Student: The target is mannose-6-phosphate isomerase from Cyanobacteriota. Its site is a face of beta strands and nearby loops, where a patch of valines is bordered by a tyrosine and charged residues.

The target sequence is: MPSLPPDRSHHPDQPTQRVLRPWGWFETLGEGPGYRVKRLQLEPGQRLSRQRHRHRCEHWVVVAGEGELEVEGSTVAAQPGTSLWIPLGAVHRAHAVGAGPLVIVEVQRGEILSEEDIERLADDYGR

The starting design, a helical minibinder of 63 residues, is: GKLSPEEAARLYSALMRQPDKTLDRVAEVLRRDYGMEDEAEILAVLRPIYNALDEEAREIVAQ

This is the structural model for those sequences.
């Protein structure tokens, strides 16, 4: 069961909503000039598309669960505390491998932080 | 990595200056949804997030 569906009702002190994706969901925790911070929850066995971005770099910090992170052809085991820098244009992917969800806090930095700034090189879900 | 007392103090000071409360929101999520009650554990997660947000700090840590 996904943790929660997107909540479109917006309370005054809750600026974020969960956005459902085939692999799980994400939630924007904050944003400002040149940055956006999201929480990603990948359900067990799921993985993000293998992807890259033209206008932003990213930093991933693993909060919960286990998995594998890929950056530029290198694979790093993911566990709570794992931190990974994703340079501008770097091909990357995350894969939830353990029995529970893999939870990542993703920091985006760039002048253009658009959800459309994505090139999917491989995708389990046909997007 | 483990934080030295000096690093923890700088990180705490930087967190208290965050105007959009993004790092406060992350800390709230860590406590609420993942059961992190130990301040040192929370700060160890927050440190790389802060470093990614603060370009000057990223350059220092990367050396």
């Amino acid at each position: 069961m996904p943790s929660l569906p997107p909540d479109r009702s917006h309370h005054p002190d809750q600026p974020t909503q969960r956005v459902l994706r085939p692999w799980g969901w994400f939630e924007t925790l904050g944003e400002g000039p040149g940055y956006r911070v999201k929480r990603l929850q990948l359900e067990p066995g799921q993985r993000l598309s293998r992807q890259r971005h033209r206008h932003r770099c990213e930093h991933w910090v693993v909060v919960a669960g286990e998995g594998e992170l890929e950056v530029e052809g290198s694979t790093v085991a993911a566990q709570p505390g794992t931190s990974l820098w994703i340079p501008l244009g770097a091909v990357h992917r995350a894969h939830a491998v353990g029995a529970g969800p893999l939870v990542i806090v993703e920091v985006q930095r760039g002048e253009i932080l658009s959800e459309e700034d994505i090139e999917r090189l491989a995708d389990d879900y046909g997007r | 990595g483990k934080l030295s007392p000096e690093e923890a103090a700088r990180l705490y000071s930087a967190l208290m200056r965050q105007p959009d409360k993004t790092l406060d929101r992350v800390a709230e999520v860590l406590r609420r949804d993942y059961g992190m009650e130990d301040e040192a554990e929370i700060l160890a997660v927050l440190r790389p997030i802060y470093n990614a947000l603060d370009e000057e700090a990223r350059e220092i840590v990367a050396q």

How are replacements in the binder judged?

Tutor: Each is compared with the running best, initially the starting design. All structures and effects on binding are computed, not measured.

Student: Round one is L53K. In the binder's second helix, Leu53 lies against the target's Tyr35, Val37 and Val107, and its backbone hydrogen-bonds to Arg109. What happens?

Tutor: Lysine is predicted to weaken binding greatly. No reliable bound arrangement emerges, probably because a charge is costly to bury against those largely nonpolar side chains.

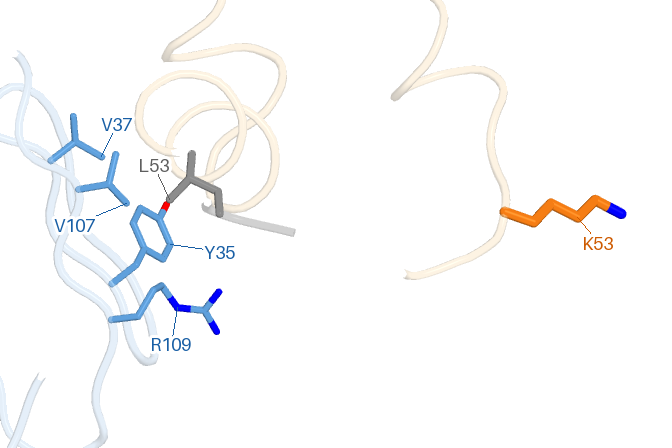
L53K laid onto the earlier pose, with the old side chain gray, the new one orange, and target Tyr35, Val37, Val107 and Arg109 blue. In every panel, a dashed line is a polar contact in that particular model; the text goes by what most predictions agree on, which may be fewer bonds.

Student: In the first helix, Val29 rests against target Arg39. What does V29L do?

Tutor: It is predicted to impair binding severely, leaving the binder's placement uncertain. Leucine is also nonpolar, but its longer reach may not fit here.

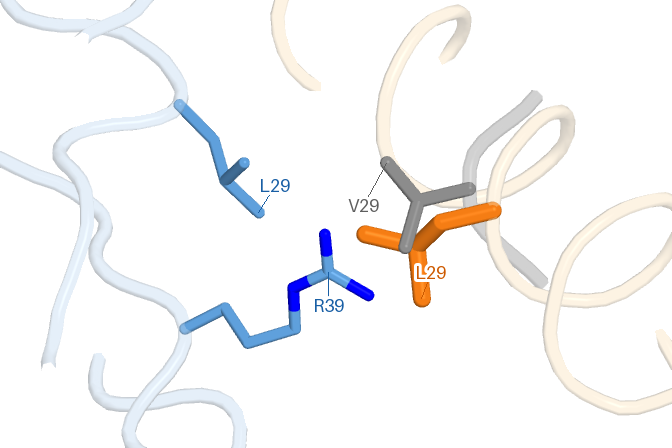
V29L beside target Leu29 and Arg39.

Student: And A52E? Ala52 touches the target's His59 and Val107, with a backbone hydrogen bond to Arg109.

Tutor: This replacement is predicted to weaken binding sharply, and no convincing complex results. A snug spot for a methyl group likely cannot hold a long, charged side chain.

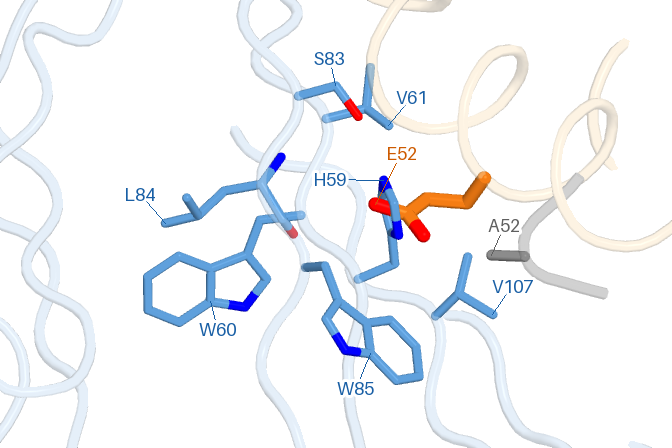
A52E laid onto the earlier pose, with target residues including His59, Val61 and Val107.

Student: Ile49 sits on the target's Val61, Val105 and Val107. How does I49Y fare?

Tutor: Tyrosine is predicted to impair binding greatly. The binder cannot be placed with confidence, perhaps because the ring is too bulky and its hydroxyl finds no partner among the valines.

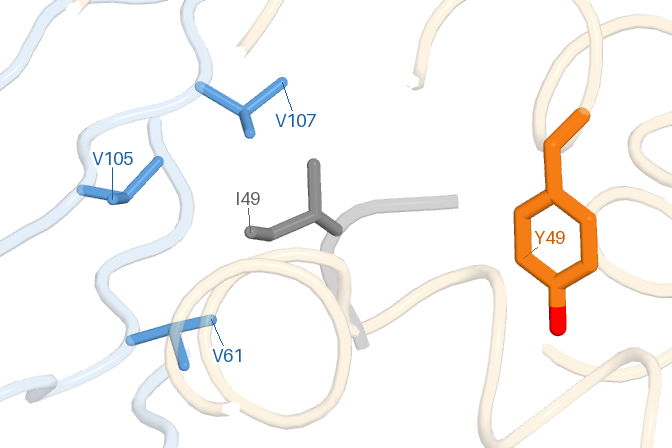
I49Y laid onto the earlier pose, against target Val61, Val105 and Val107.

Student: Gln18, in the first helix, has no consistent contact with the target. What about Q18R?

Tutor: Arginine is predicted to strengthen binding, so Q18R joins the running best. It only grazes target Tyr35. Its long side chain may reach the aromatic ring more readily, though so faint a contact explains little.

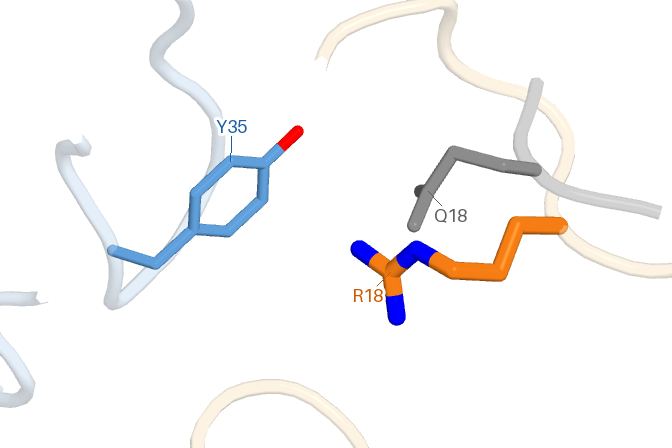
Q18R near target Tyr35.

Student: Glu55, in the second helix, also lacks a regular partner. Does E55A matter?

Tutor: Predicted binding is about unchanged, and the replacement is not kept. Alanine makes no lasting contact either. Binder Arg58 no longer sits near the like charge of target Arg109, but that brings no evident benefit.

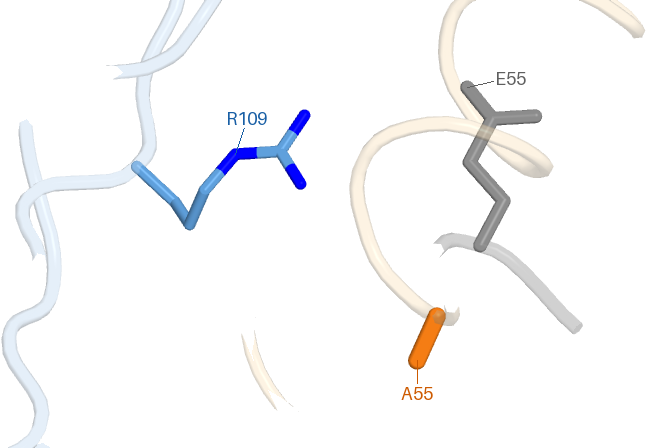
E55A near target Arg109.

Student: Round seven is L30Y. Binder Leu30 leans on target Val63.

Tutor: That is predicted to weaken binding drastically, with no dependable pose. As at binder position 49, a large ring with a polar tip probably fits poorly against valine.

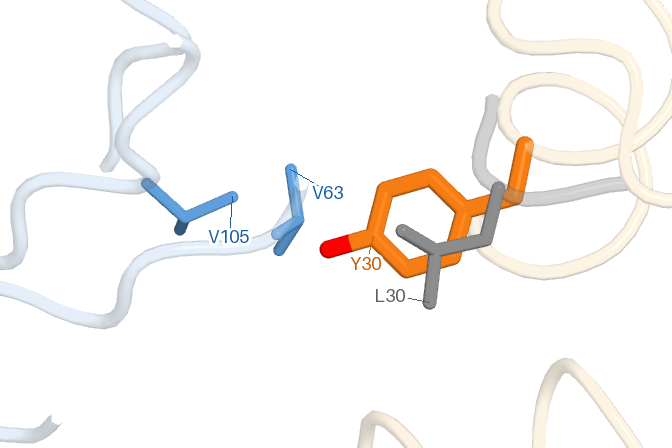
L30Y laid onto the earlier pose, with target Val63 and Val105.

Student: What comes of R18I, replacing the arginine that grazes target Tyr35?

Tutor: It is predicted to impair binding, so arginine stays. Isoleucine nestles against the target's Tyr35, Val37 and Val107, and the binder shifts. Its Ser13 and Met16 gain backbone hydrogen bonds to target Arg109, but its Asp20 loses the bond to Tyr35, and its Ala52 lets go of Val107 and Arg109. The local gains may come at the expense of the overall fit.

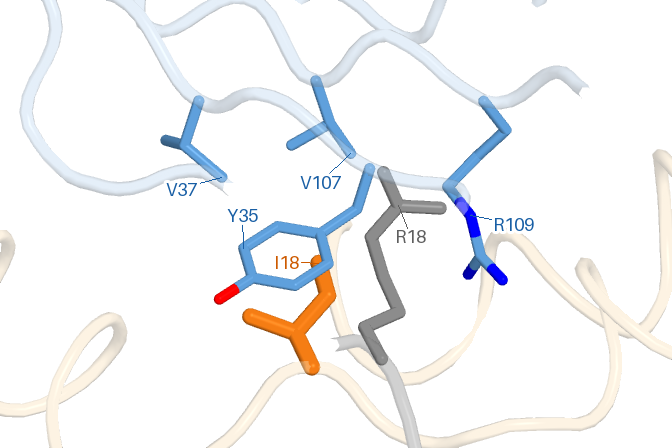
R18I with the old binder laid onto the new pose, beside target Tyr35, Val37, Val107 and Arg109.

Student: In the running best, Ile49 contacts the target's Val105 and Val107. What about I49V?

Tutor: Valine is predicted to weaken binding. It reaches the same residues, but with one carbon fewer it presumably fills the space less well.

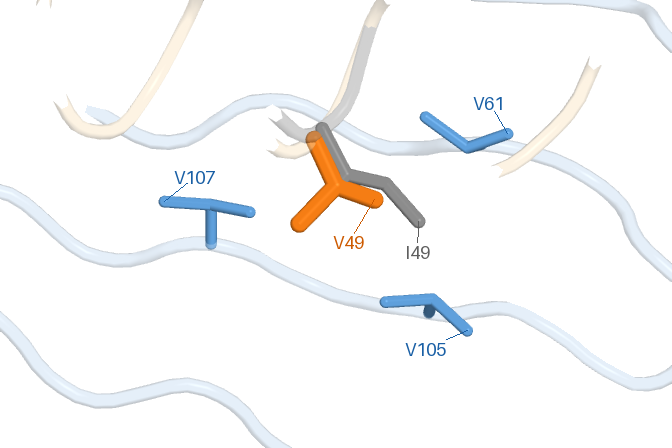
I49V with target Val61, Val105 and Val107.

Student: Binder Asp33 forms a salt bridge with target Arg39. How does D33M turn out?

Tutor: The replacement is predicted to impair binding heavily. Methionine merely brushes Arg39 and the pose moves, taking binder Arg32 away from that like charge. Losing the salt bridge seems to outweigh any relief from repulsion.

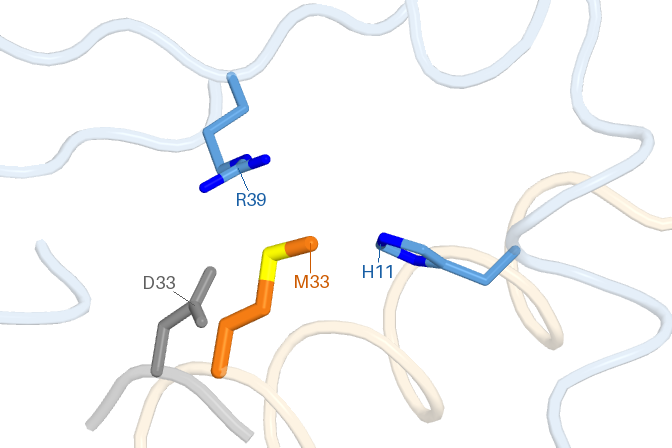
D33M with target His11 and Arg39.

Student: Round eleven is V29E, at the valine resting against target Arg39.

Tutor: Glutamate is predicted to weaken binding greatly, and no trustworthy pose appears. A nearby arginine does not guarantee a salt bridge. Since leucine also fares badly, this position probably needs a side chain both compact and nonpolar.

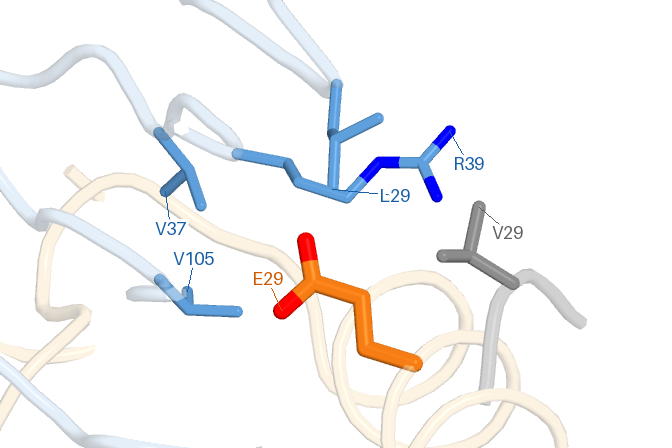
V29E laid onto the earlier pose, with target Leu29, Val37, Arg39 and Val105.

Student: And R18K, where arginine has that light touch on target Tyr35?

Tutor: Lysine is predicted to leave binding much the same, and arginine is retained. The new residue has no persistent contact, suggesting that the touch matters little and that either long, positive side chain will serve.

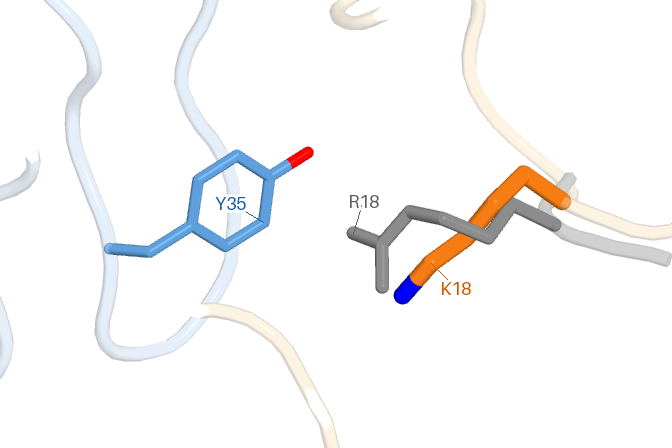
R18K near target Tyr35.

Student: Its neighbour in the binder, Pro19, makes no stable target contact. What does P19A do?

Tutor: It is predicted to improve binding greatly, and the running best now carries Q18R and P19A. Alanine only skims target Tyr35, but the binder resettles. Its Leu15 meets target Pro33, and its Thr22 lies against Tyr35 and hydrogen-bonds to it. Binder Asp20 and Ala52 lose their hydrogen bonds, and Leu53 leaves target Val37. Proline constrains the backbone and lacks an amide hydrogen, so removing it may let the first helix seat better.

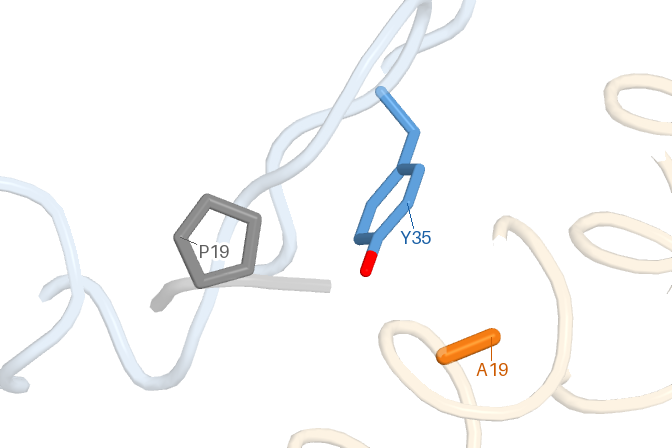
P19A with the old binder laid onto the new pose, near target Tyr35.

Student: Binder Arg25 lies along the target's Pro15 and Leu29 and forms a salt bridge with its Glu27. What follows from R25E?

Tutor: Reversing the charge is predicted to impair binding severely. The complex becomes uncertain, likely because attraction to Glu27 turns into repulsion.

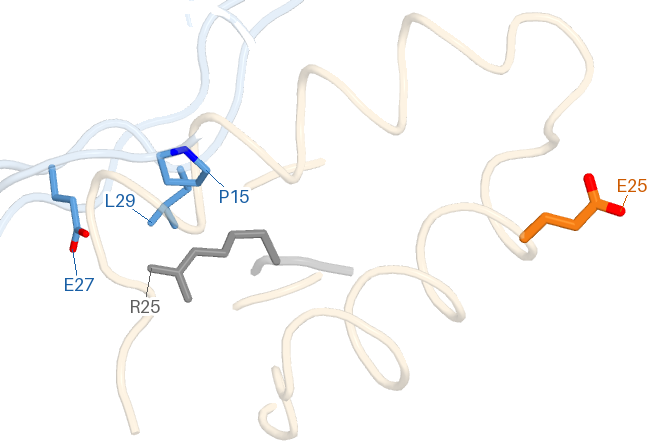
R25E laid onto the earlier pose, with target Pro15, Glu27 and Leu29.

Student: Round fifteen is E56D. Glu56 touches the target's Gly34 and Arg109, making a salt bridge with the latter.

Tutor: Although the charge is preserved, this is predicted to weaken binding sharply. Aspartate holds no steady contact, and the binder moves, its Leu15 leaving target Pro33 and its Thr22 leaving target Tyr35. Some earlier contacts return, but the side chain seems too short to reach Arg109.

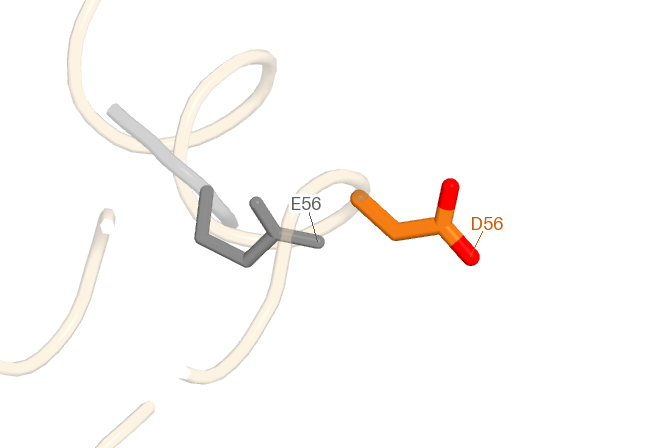
E56D with the old binder laid onto the new pose and no target residue close enough to draw.

Student: What about I49L, at the isoleucine on the target's Val105 and Val107?

Tutor: No real change in binding is predicted, so isoleucine remains. Leucine keeps both contacts and adds target Val61, while binder Val45 meets target Val63. Taken with valine and tyrosine, this suggests that size matters here more than branching.

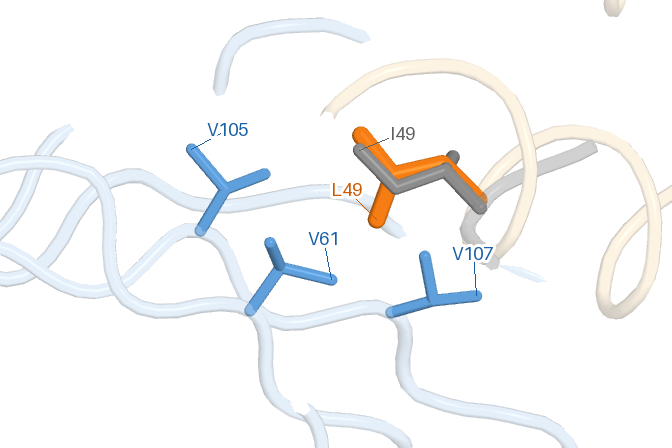
I49L against target Val61, Val105 and Val107.

Student: And E56Q, at the glutamate that touches target Gly34 and pairs with target Arg109?

Tutor: Binding is predicted to hold about level, and the running best stands. Glutamine touches both residues and hydrogen-bonds to Arg109, although binder Thr22 loses target Tyr35. The contrast with aspartate implies that reach counts for more than charge.

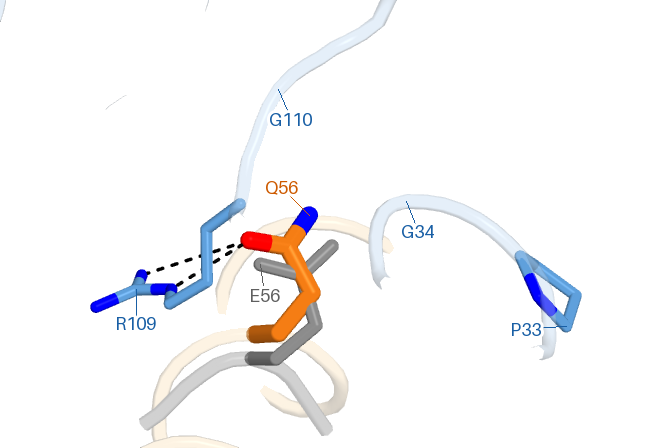
E56Q with target Pro33, Gly34, Arg109 and Gly110.

Student: Ala19 just skims target Tyr35. How does A19T fare?

Tutor: Threonine is predicted to impair binding greatly. It too hardly reaches Tyr35. Binder Thr22 loses that tyrosine and binder Ile60 loses target Pro33, while binder Leu53 gains target Val107. The Thr22 loss is tolerated with E56Q, so it is not explanation enough. Threonine, like proline, may suit this helix less well than alanine.

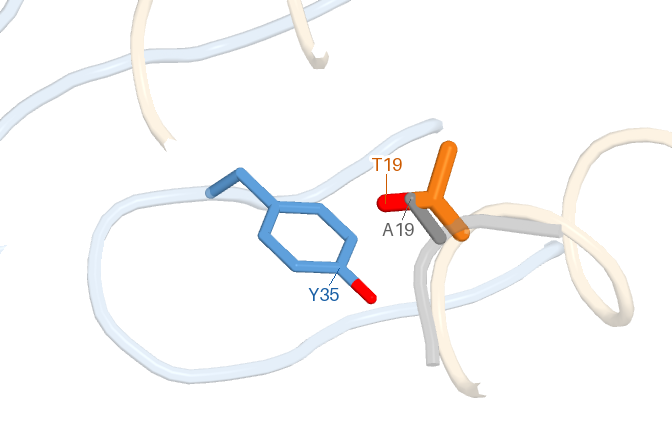
A19T near target Tyr35.

Student: Binder Pro48 rests on the target's Val61 and Ser83. What does P48I do?

Tutor: It is predicted to make little difference to binding and is not adopted. Isoleucine keeps only Val61. The binder's Met36 and Val45 gain target Val63, while its Thr22 loses target Tyr35 and its Tyr34 stops packing against target Arg39. These changes may roughly cancel.

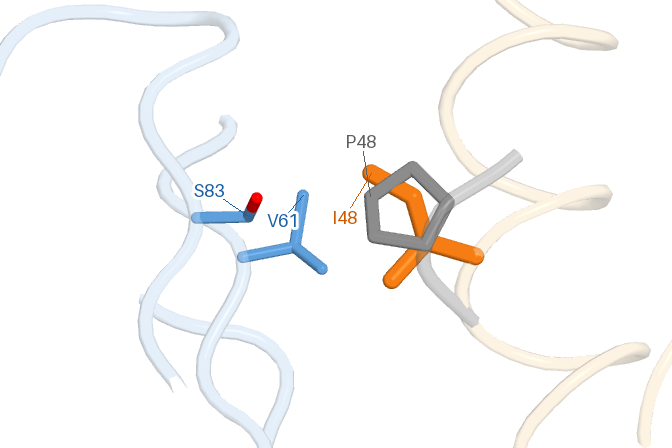
P48I with target Val61 and Ser83.

Student: Which design is best overall?

Tutor: The one with Q18R and P19A, which together are predicted to strengthen binding greatly over the start. Its interface is modelled with confidence. There, binder Arg18 touches target Gly32 and hydrogen-bonds to the backbone of target Glu31, and the binder's Glu55, Glu56 and Glu59 all form salt bridges with target Arg109.

Its sequence is: GKLSPEEAARLYSALMRRADKTLDRVAEVLRRDYGMEDEAEILAVLRPIYNALDEEAREIVAQ

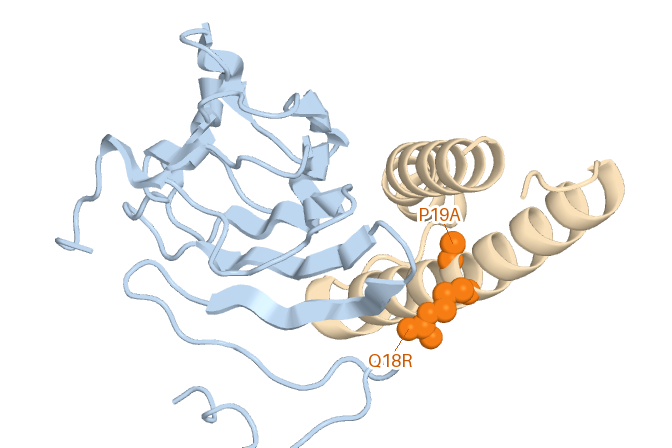
The whole final complex, with the target pale blue, the binder pale orange, and the Q18R and P19A side chains as orange spheres.

Student: So what does this target want from a binder?

Tutor: The predictions favor closely fitted nonpolar side chains across the strands. On the binder, that means valine at 29, leucine at 30 and 53, isoleucine or leucine at 49, and alanine at 52. Position 48 accepts proline or isoleucine.

Around that core, they favor polar partners with enough reach: binder Arg25 for target Glu27, binder Asp33 for target Arg39, and glutamate or glutamine at binder position 56 for target Arg109. In the first helix, they prefer arginine or lysine at 18 and alanine at 19, where the benefit seems to lie in how the helix sits.

They argue against charge or extra bulk in the core, shorter side chains at 49 or 56, isoleucine at 18, proline or threonine at 19, and breaking the salt bridges at 25 and 33.